Scientist: The site on this 8-oxo-dGTP diphosphatase from Lentisphaerota mixes strand backbone, hydrophobic side chains, polar loops and charged helical residues. How does one nanobody satisfy such different chemistry?

The target is: MRKPIINVCGAVIRRGSKILICGRAPGTKLAGYKEFPGGKAEPGETLSECLRREIREELGTEIYTLDTAYQAWVELPDRIFHLHFIRSVIQDGAPEPSPQENQSMEWLETAELDSVNMLPADVGIAKLLAESARKTAES

The starting nanobody, numbered sequentially along its chain, is: QVQLVESGGGLVQSGDSLRLSCTASGRLSGLNSVGWYRQAPGKRRELVADITKDGIKIYADSVKGRFTISRDNTKDTVYLQMNSLKPEDTAVYYCNAKSLRKSKFYWGKGTQVTVSS

Co-folded model of the target and the binder:
């Protein structure tokens, strides 16, 4: 049988040289890992709707979505995740992002993202962003 | 200290297959993930595929469906089967491994893959 494909979105939210990164709550399976905030799309949602909903739920703020910066595929024994990392901007006048689900939240230097303990699926975009930021800073 | 040695690169024609191997000098089973990155001239190094110690496979969008990553802990080797190769797959392919226990990343020296039209 074919494995179901589940769309997953992650938000790439920049503020100057930094990117908003979250960490799993203590006592959960993947505690200690860092990740881009987001989650699984629900039936009938666009990726933009999914990401706006997840950011409201997780961070209590509102975003605009722009373009997809990066895509990856995660093959599990029983399903496949198609990951979409989408450039996003916090709306003018929206509340400052604040953890709503007991997760950690940090604004981390983009140039240092490849030294952060990211979820395996998020490592590829983290390395790409870090290398790009370092290359721009050298110029 | 882990050393990673890539092999299997070469010059092939569009549509051909190649299999890359990455052999670890230490025990592969002690690494959290092992995978492949590639760098074409003038481009940033990008993830191609990665396999975690739990067997979860991660692919870049550009290679999904054409490349398959696999892991053999008895040989301390990770393989990348590359099918339906295209000229845009031309790059130096680097093996990369991550050890969370030691907070280290390890890189191989790379192997050249060239795909002619």
């Amino acid at each position: 049988m074919r494995k179901p494909i589940i769309n997953v979105c992650g938000a790439v939210i920049r503020r100057g040289s930094k990117i908003l990164i979250c960490g799993r709550a203590p006592g959960t399976k993947l505690a200690g890992y860092k990740e881009f905030p987001g989650g699984k799309a629900e039936p009938g949602e666009t990726l933009s709707e999914c990401l706006r909903r997840e950011i409201r739920e997780e961070l209590g703020t509102e975003i605009y979505t722009l373009d997809t910066a990066y895509q990856a595929w995660v093959e599990l024994p029983d399903r496949i995740f198609h990951l979409h990392f989408i450039r996003s901007v916090i709306q003018d006048g929206a509340p400052e992002p604040s953890p709503q689900e007991n997760q950690s939240m940090e604004w981390l230097e983009t140039a240092e993202l490849d030294s952060v303990n990211m979820l395996p699926a998020d490592v590829g975009i983290a390395k790409l962003l870090a290398e790009s930021a370092r290359k721009t800073a050298e110029s | 200290q882990v050393q990673l040695v890539e092999s299997g690169g070469g010059l092939v024609q569009s549509g051909d297959s190649l299999r890359l191997s990455c052999t670890a000098s230490g025990r592969l089973s002690g690494l959290n993930s092992v995978g492949w990155y590639r760098q074409a001239p003038g481009k940033r190094r990008e993830l191609v595929a990665d396999i975690t110690k739990d067997g979860i496979k991660i692919y870049a969008d550009s290679v999904k469906g054409r490349f398959t990553i696999s892991r053999d802990n008895t040989k301390d080797t990770v393989y990348l089967q590359m099918n339906s190769l295209k000229p845009e797959d031309t790059a130096v392919y680097y093996c990369n491994a991550k050890s969370l226990r030691k907070s280290k990343f390890y890189w191989g020296k790379g192997t050249q893959v060239t795909v002619s039209s």

Colleague: Its CDR2 lies along the target strand around Trp73, its framework meets the helix around Lys127, and CDR3 reaches toward nearby loops. However plausible they sound, all structures and binding effects here are computed, not measured.

Scientist: With that design as the baseline, can the I58M variant out-bind it?

Colleague: No, it is predicted to fall far short. Ile58 in CDR2 rests against target Val74, Pro120 and Ala121, whereas methionine yields no reliable binding arrangement. Hydrophobicity alone appears insufficient.

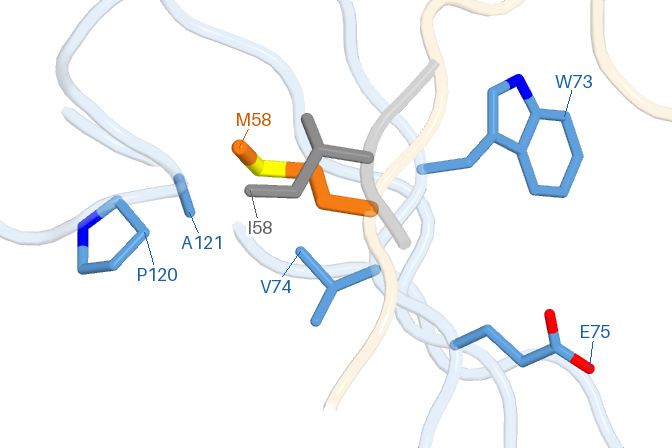
I58M is shown with the old side chain gray, the new one orange, and target residues, including Val74, Pro120 and Ala121, blue. The close-ups each come from a single predicted structure, whose polar contacts are dashed; the text goes by what most predictions agree on, which may be fewer bonds.

Scientist: Is binding gained or reduced with Y59R?

Colleague: Greatly reduced, in the prediction. Tyr59 in CDR2 hydrogen-bonds to target Trp73, backbone to backbone. Arginine has the same backbone groups, yet the complex becomes uncertain, suggesting that the side chain matters too.

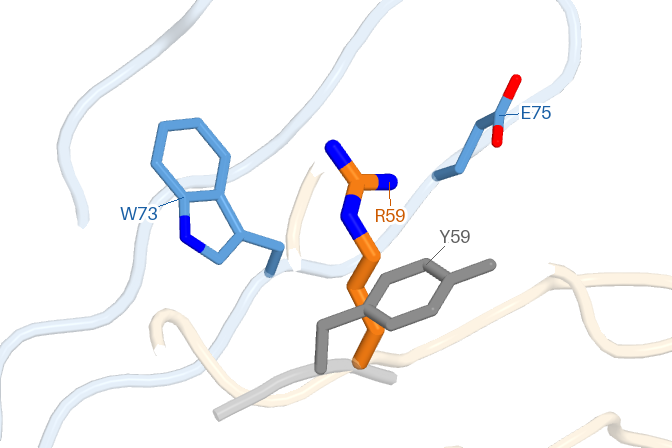
Y59R is shown with target Trp73 and Glu75.

Scientist: Which bin does I56H belong in: stronger binder, weaker binder or no change?

Colleague: A much weaker predicted binder. Ile56 in CDR2 leans on target Leu76, and the variant has no convincing placement. A polar ring may suit that greasy neighbour poorly.

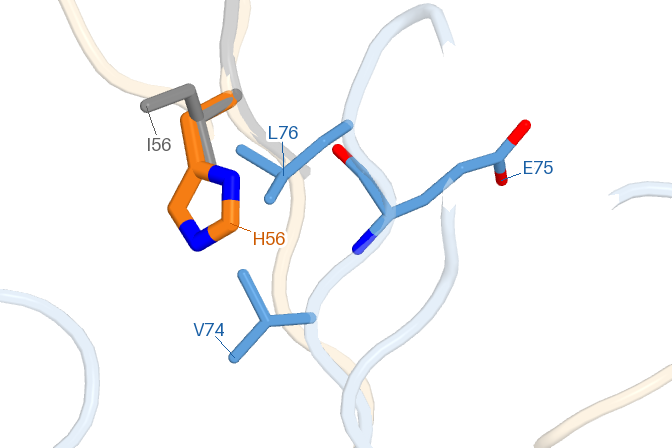
I56H is overlaid on the earlier pose beside target Val74, Glu75 and Leu76.

Scientist: Would moving to S103N improve our hit?

Colleague: Yes, a predicted improvement, and it becomes the baseline. Ser103 in CDR3 has no lasting target contact, while asparagine grazes target Ser115. Its longer polar side chain may reach that loop better, though the contact is slight.

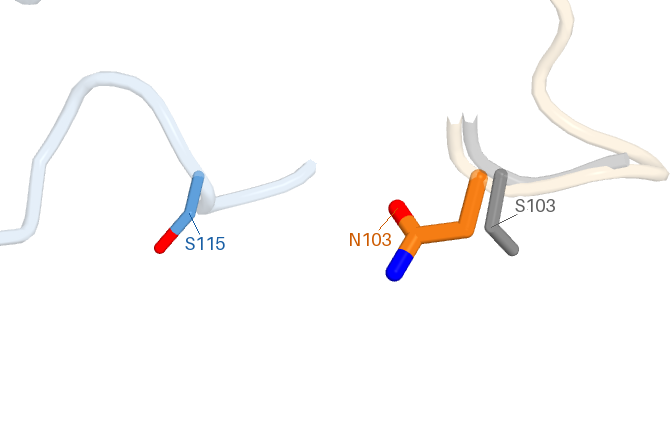
S103N is shown with target Ser115.

Scientist: Does K98V make a better or a worse binder?

Colleague: A far worse one, as modelled. In the baseline, Lys98 of CDR3 only brushes target Val116, Asn117 and Met118, yet valine leaves the docking unresolved. Lysine's reach or charge may matter, but such light contacts hardly explain the size of the loss.

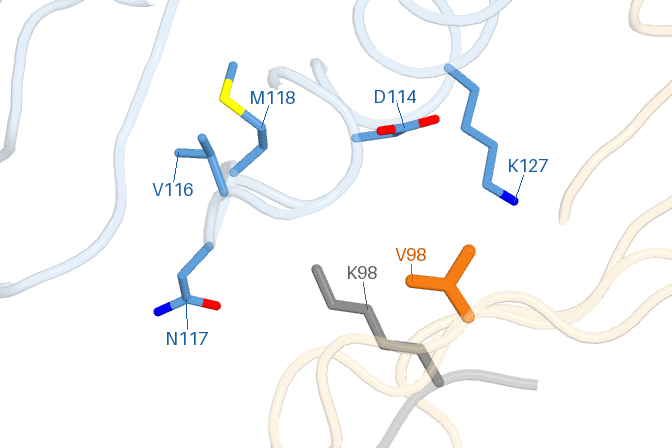
K98V is shown with target residues including Val116, Asn117 and Met118.

Scientist: How would Y59W/F105W change the interaction?

Colleague: It is expected to weaken it. Binder Trp59 keeps the backbone bond to target Trp73 and adds packing against Trp73 and Glu75. In CDR3, Trp105 retains Phe105's contact with target Lys127, meets Val123 and hydrogen-bonds to the Asp114 backbone. These added contacts don't explain the decline, and neither swap can be blamed alone.

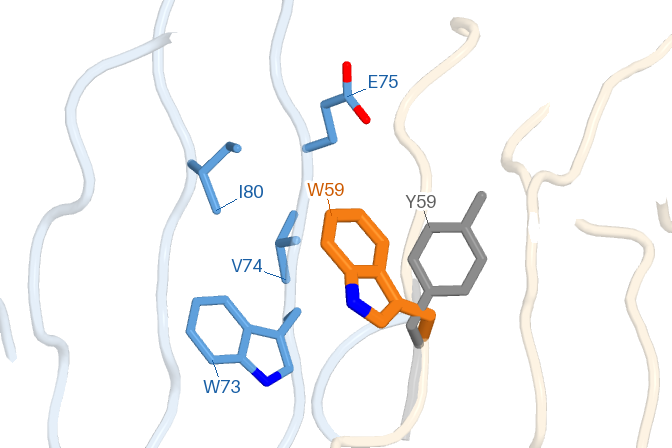
Y59W is shown with target Trp73, Val74, Glu75 and Ile80.

Scientist: Can Y59A out-bind the baseline?

Colleague: No, its predicted binding is far poorer. Without the tyrosine ring, the nanobody has no dependable placement. Perhaps the ring helps position CDR2 for backbone pairing with target Trp73.

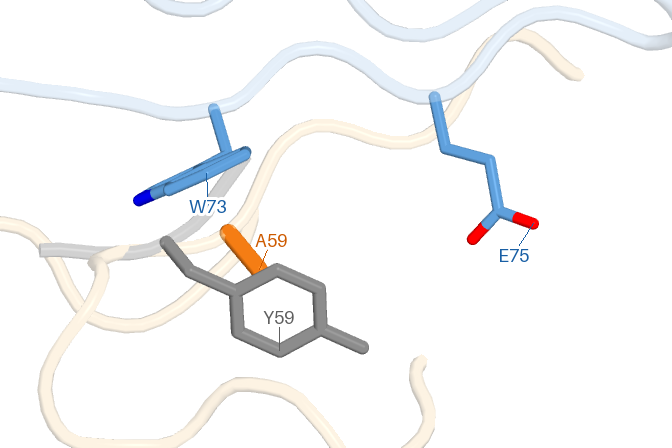
Y59A is shown with target Trp73 and Glu75.

Scientist: Is binding gained or reduced with I56R/N103L?

Colleague: Sharply reduced, by prediction. This trial puts a charge where binder Ile56 meets target Leu76 and removes the amide near target Ser115. No trustworthy complex emerges, and either swap could be responsible.

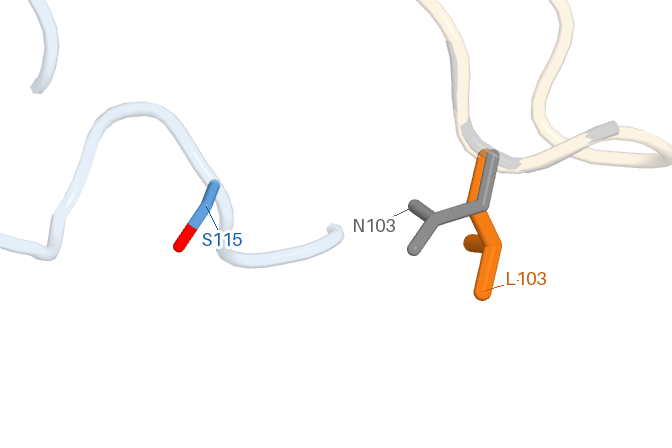
N103L is overlaid on the earlier pose beside target Ser115.

Scientist: Sort Y59L for me: stronger, weaker or unchanged?

Colleague: Much weaker, as computed. Tyrosine's backbone pairing with target Trp73 again gives way to an uncertain complex. Leucine supplies hydrophobic bulk, so the flat aromatic shape may be what is missing.

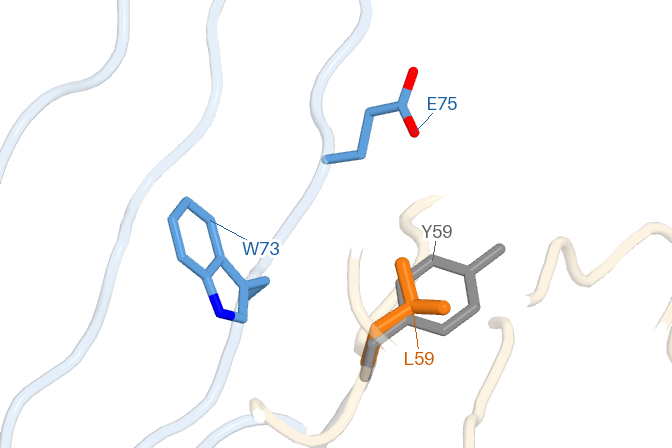
Y59L is shown with target Trp73 and Glu75.

Scientist: Would replacing the baseline with L100E improve our hit?

Colleague: Yes, predicted binding improves, and the swap is carried forward. Leu100 in CDR3 touches target Tyr33, while glutamate has no persistent partner. However, binder Lys102 now lies against target Asn117, so the loop may settle more favorably.

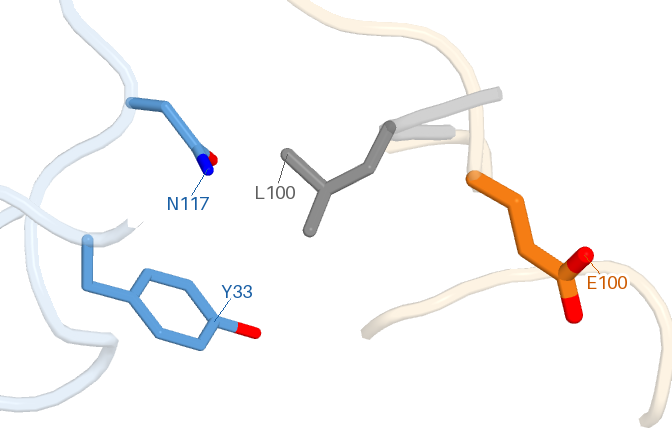
L100E is shown with target Tyr33 and Asn117.

Scientist: Is the binder better or worse with I58F?

Colleague: Far worse, in the prediction. Binder Ile58 nestles against target Val74 and Pro120, but phenylalanine gives no credible fit. Its rigid ring is probably too bulky there.

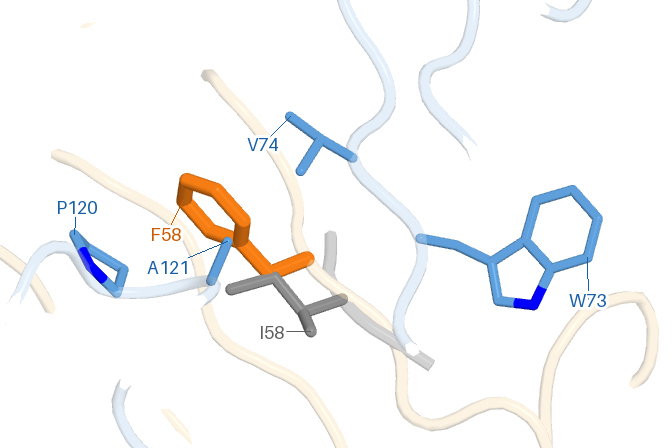
I58F is shown with target Trp73, Val74, Pro120 and Ala121.

Scientist: How would R101S/F105D change the interaction?

Colleague: It is predicted to strengthen it, and both swaps join the baseline. Where binder Phe105 rests against target Lys127, Asp105 forms a salt bridge, pairing opposite charges. CDR3 position 101 has no regular contact before or after, and binder Lys98 loses a hydrogen bond to target Asn117. The bridge is a plausible cause, but this trial doesn't isolate it.

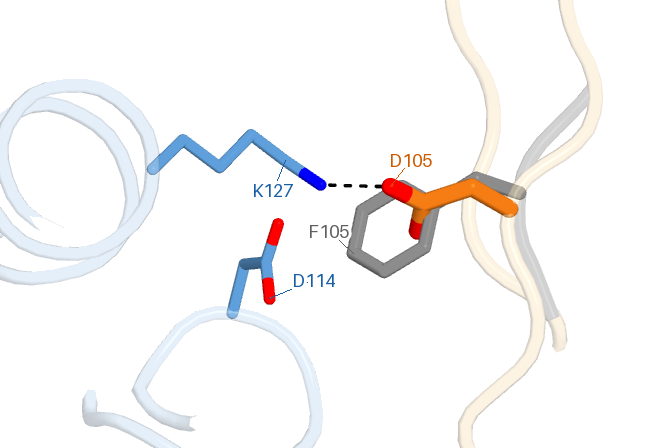
F105D is shown with target Asp114 and Lys127.

Scientist: Can E100V out-bind this baseline?

Colleague: No, it ties in the prediction, so binder Glu100 stays. Valine makes a contact with target Asn117 that glutamate lacks, without evident benefit. Negative charge therefore seems dispensable here.

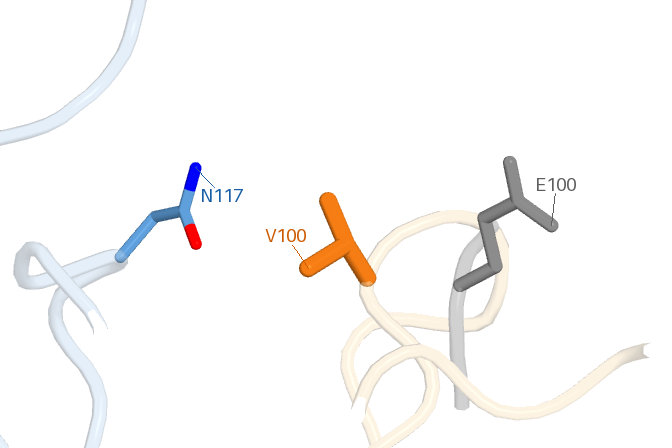
E100V is shown with target Asn117.

Scientist: Is binding gained or reduced with K57Y/I58Y?

Colleague: Predicted binding is heavily reduced. Lys57 in CDR2 pairs its backbone with that of target Glu75, while binder Ile58 covers target Val74, Pro120 and Ala121. The variant finds no clear position. Crowding at 58 would echo the phenylalanine trial, although Tyr57 may contribute.

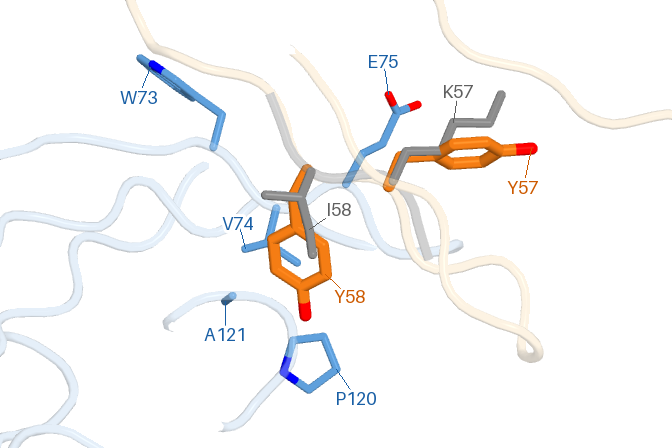
K57Y/I58Y is overlaid on the earlier pose beside target residues including Val74, Glu75 and Pro120.

Scientist: Where does I58V/N96Y fall: stronger, weaker or no change?

Colleague: Weaker, as modelled. Binder Val58 still meets target Ala121 but loses Val74 and Pro120. In CDR3, Tyr96 presses against target Lys127, which Asn96 only skims. The shorter valine may underfill its patch, but the two effects can't be separated.

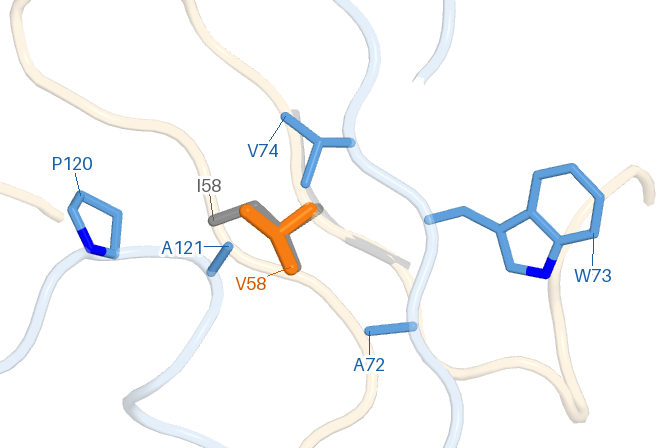
I58V is shown with target residues including Val74, Pro120 and Ala121.

Scientist: Would adopting K53S improve our hit?

Colleague: No, it is predicted to be a lateral change, and Lys53 stays. Neither side chain at this CDR2 position consistently reaches the target, which may explain the tolerance.

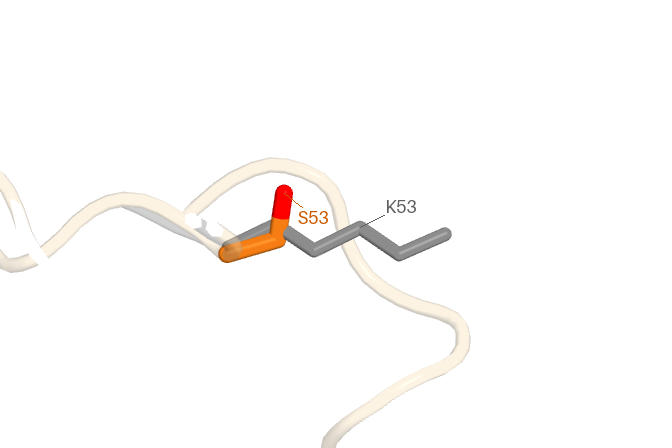
K53S is shown with no target residue close enough to draw.

Scientist: Does N103H give a better or a worse binder?

Colleague: Neither; expected binding stays comparable, so binder Asn103 remains. In this baseline it hydrogen-bonds to the backbone of target Ser115. Histidine loses that contact, while binder Lys102 gains packing and a hydrogen bond with target Tyr33, possibly compensating.

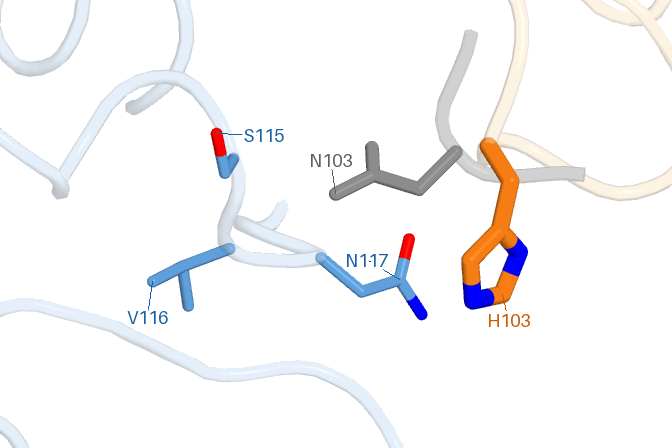
N103H is shown with target Ser115, Val116 and Asn117.

Scientist: Which design is best overall?

Colleague: The one carrying L100E/R101S/S103N/F105D, all in CDR3. It is predicted to bind far better than the start, and its interface is modelled with confidence.

Its sequence is: QVQLVESGGGLVQSGDSLRLSCTASGRLSGLNSVGWYRQAPGKRRELVADITKDGIKIYADSVKGRFTISRDNTKDTVYLQMNSLKPEDTAVYYCNAKSESKNKDYWGKGTQVTVSS

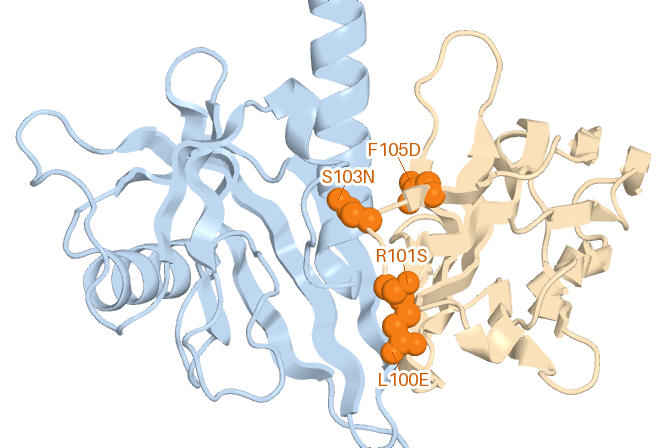
The final complex shows the target in pale blue, the binder in pale orange, and side chains differing from the start as orange spheres.

Scientist: So what does this target want from a binder?

Colleague: The predictions favor preserving CDR2's fit to the target strand. That means hydrophobic Ile56 against target Leu76, the backbones of binder residues 57 and 59 paired with target Glu75 and Trp73, and aromatic tyrosine at 59. Branched Ile58 suits the target's Val74, Pro120 and Ala121 patch. Every variant altering 56, 58 or 59 fares worse, so avoid polar residues at 56, size or shape changes at 58, and losing the ring at 59.

The framework, untested by swaps, sets Tyr37, Arg44 and Leu47 against the target helix and Asp61 and Lys64 against target Trp73, while its Arg45 forms a salt bridge with target Glu131.

In CDR3, the predictions favor long Lys98 over valine, a polar residue such as Asn103 near target Ser115, and glutamate or valine at 100. They also favor acidic Asp105, accompanied by Ser101, facing target Lys127.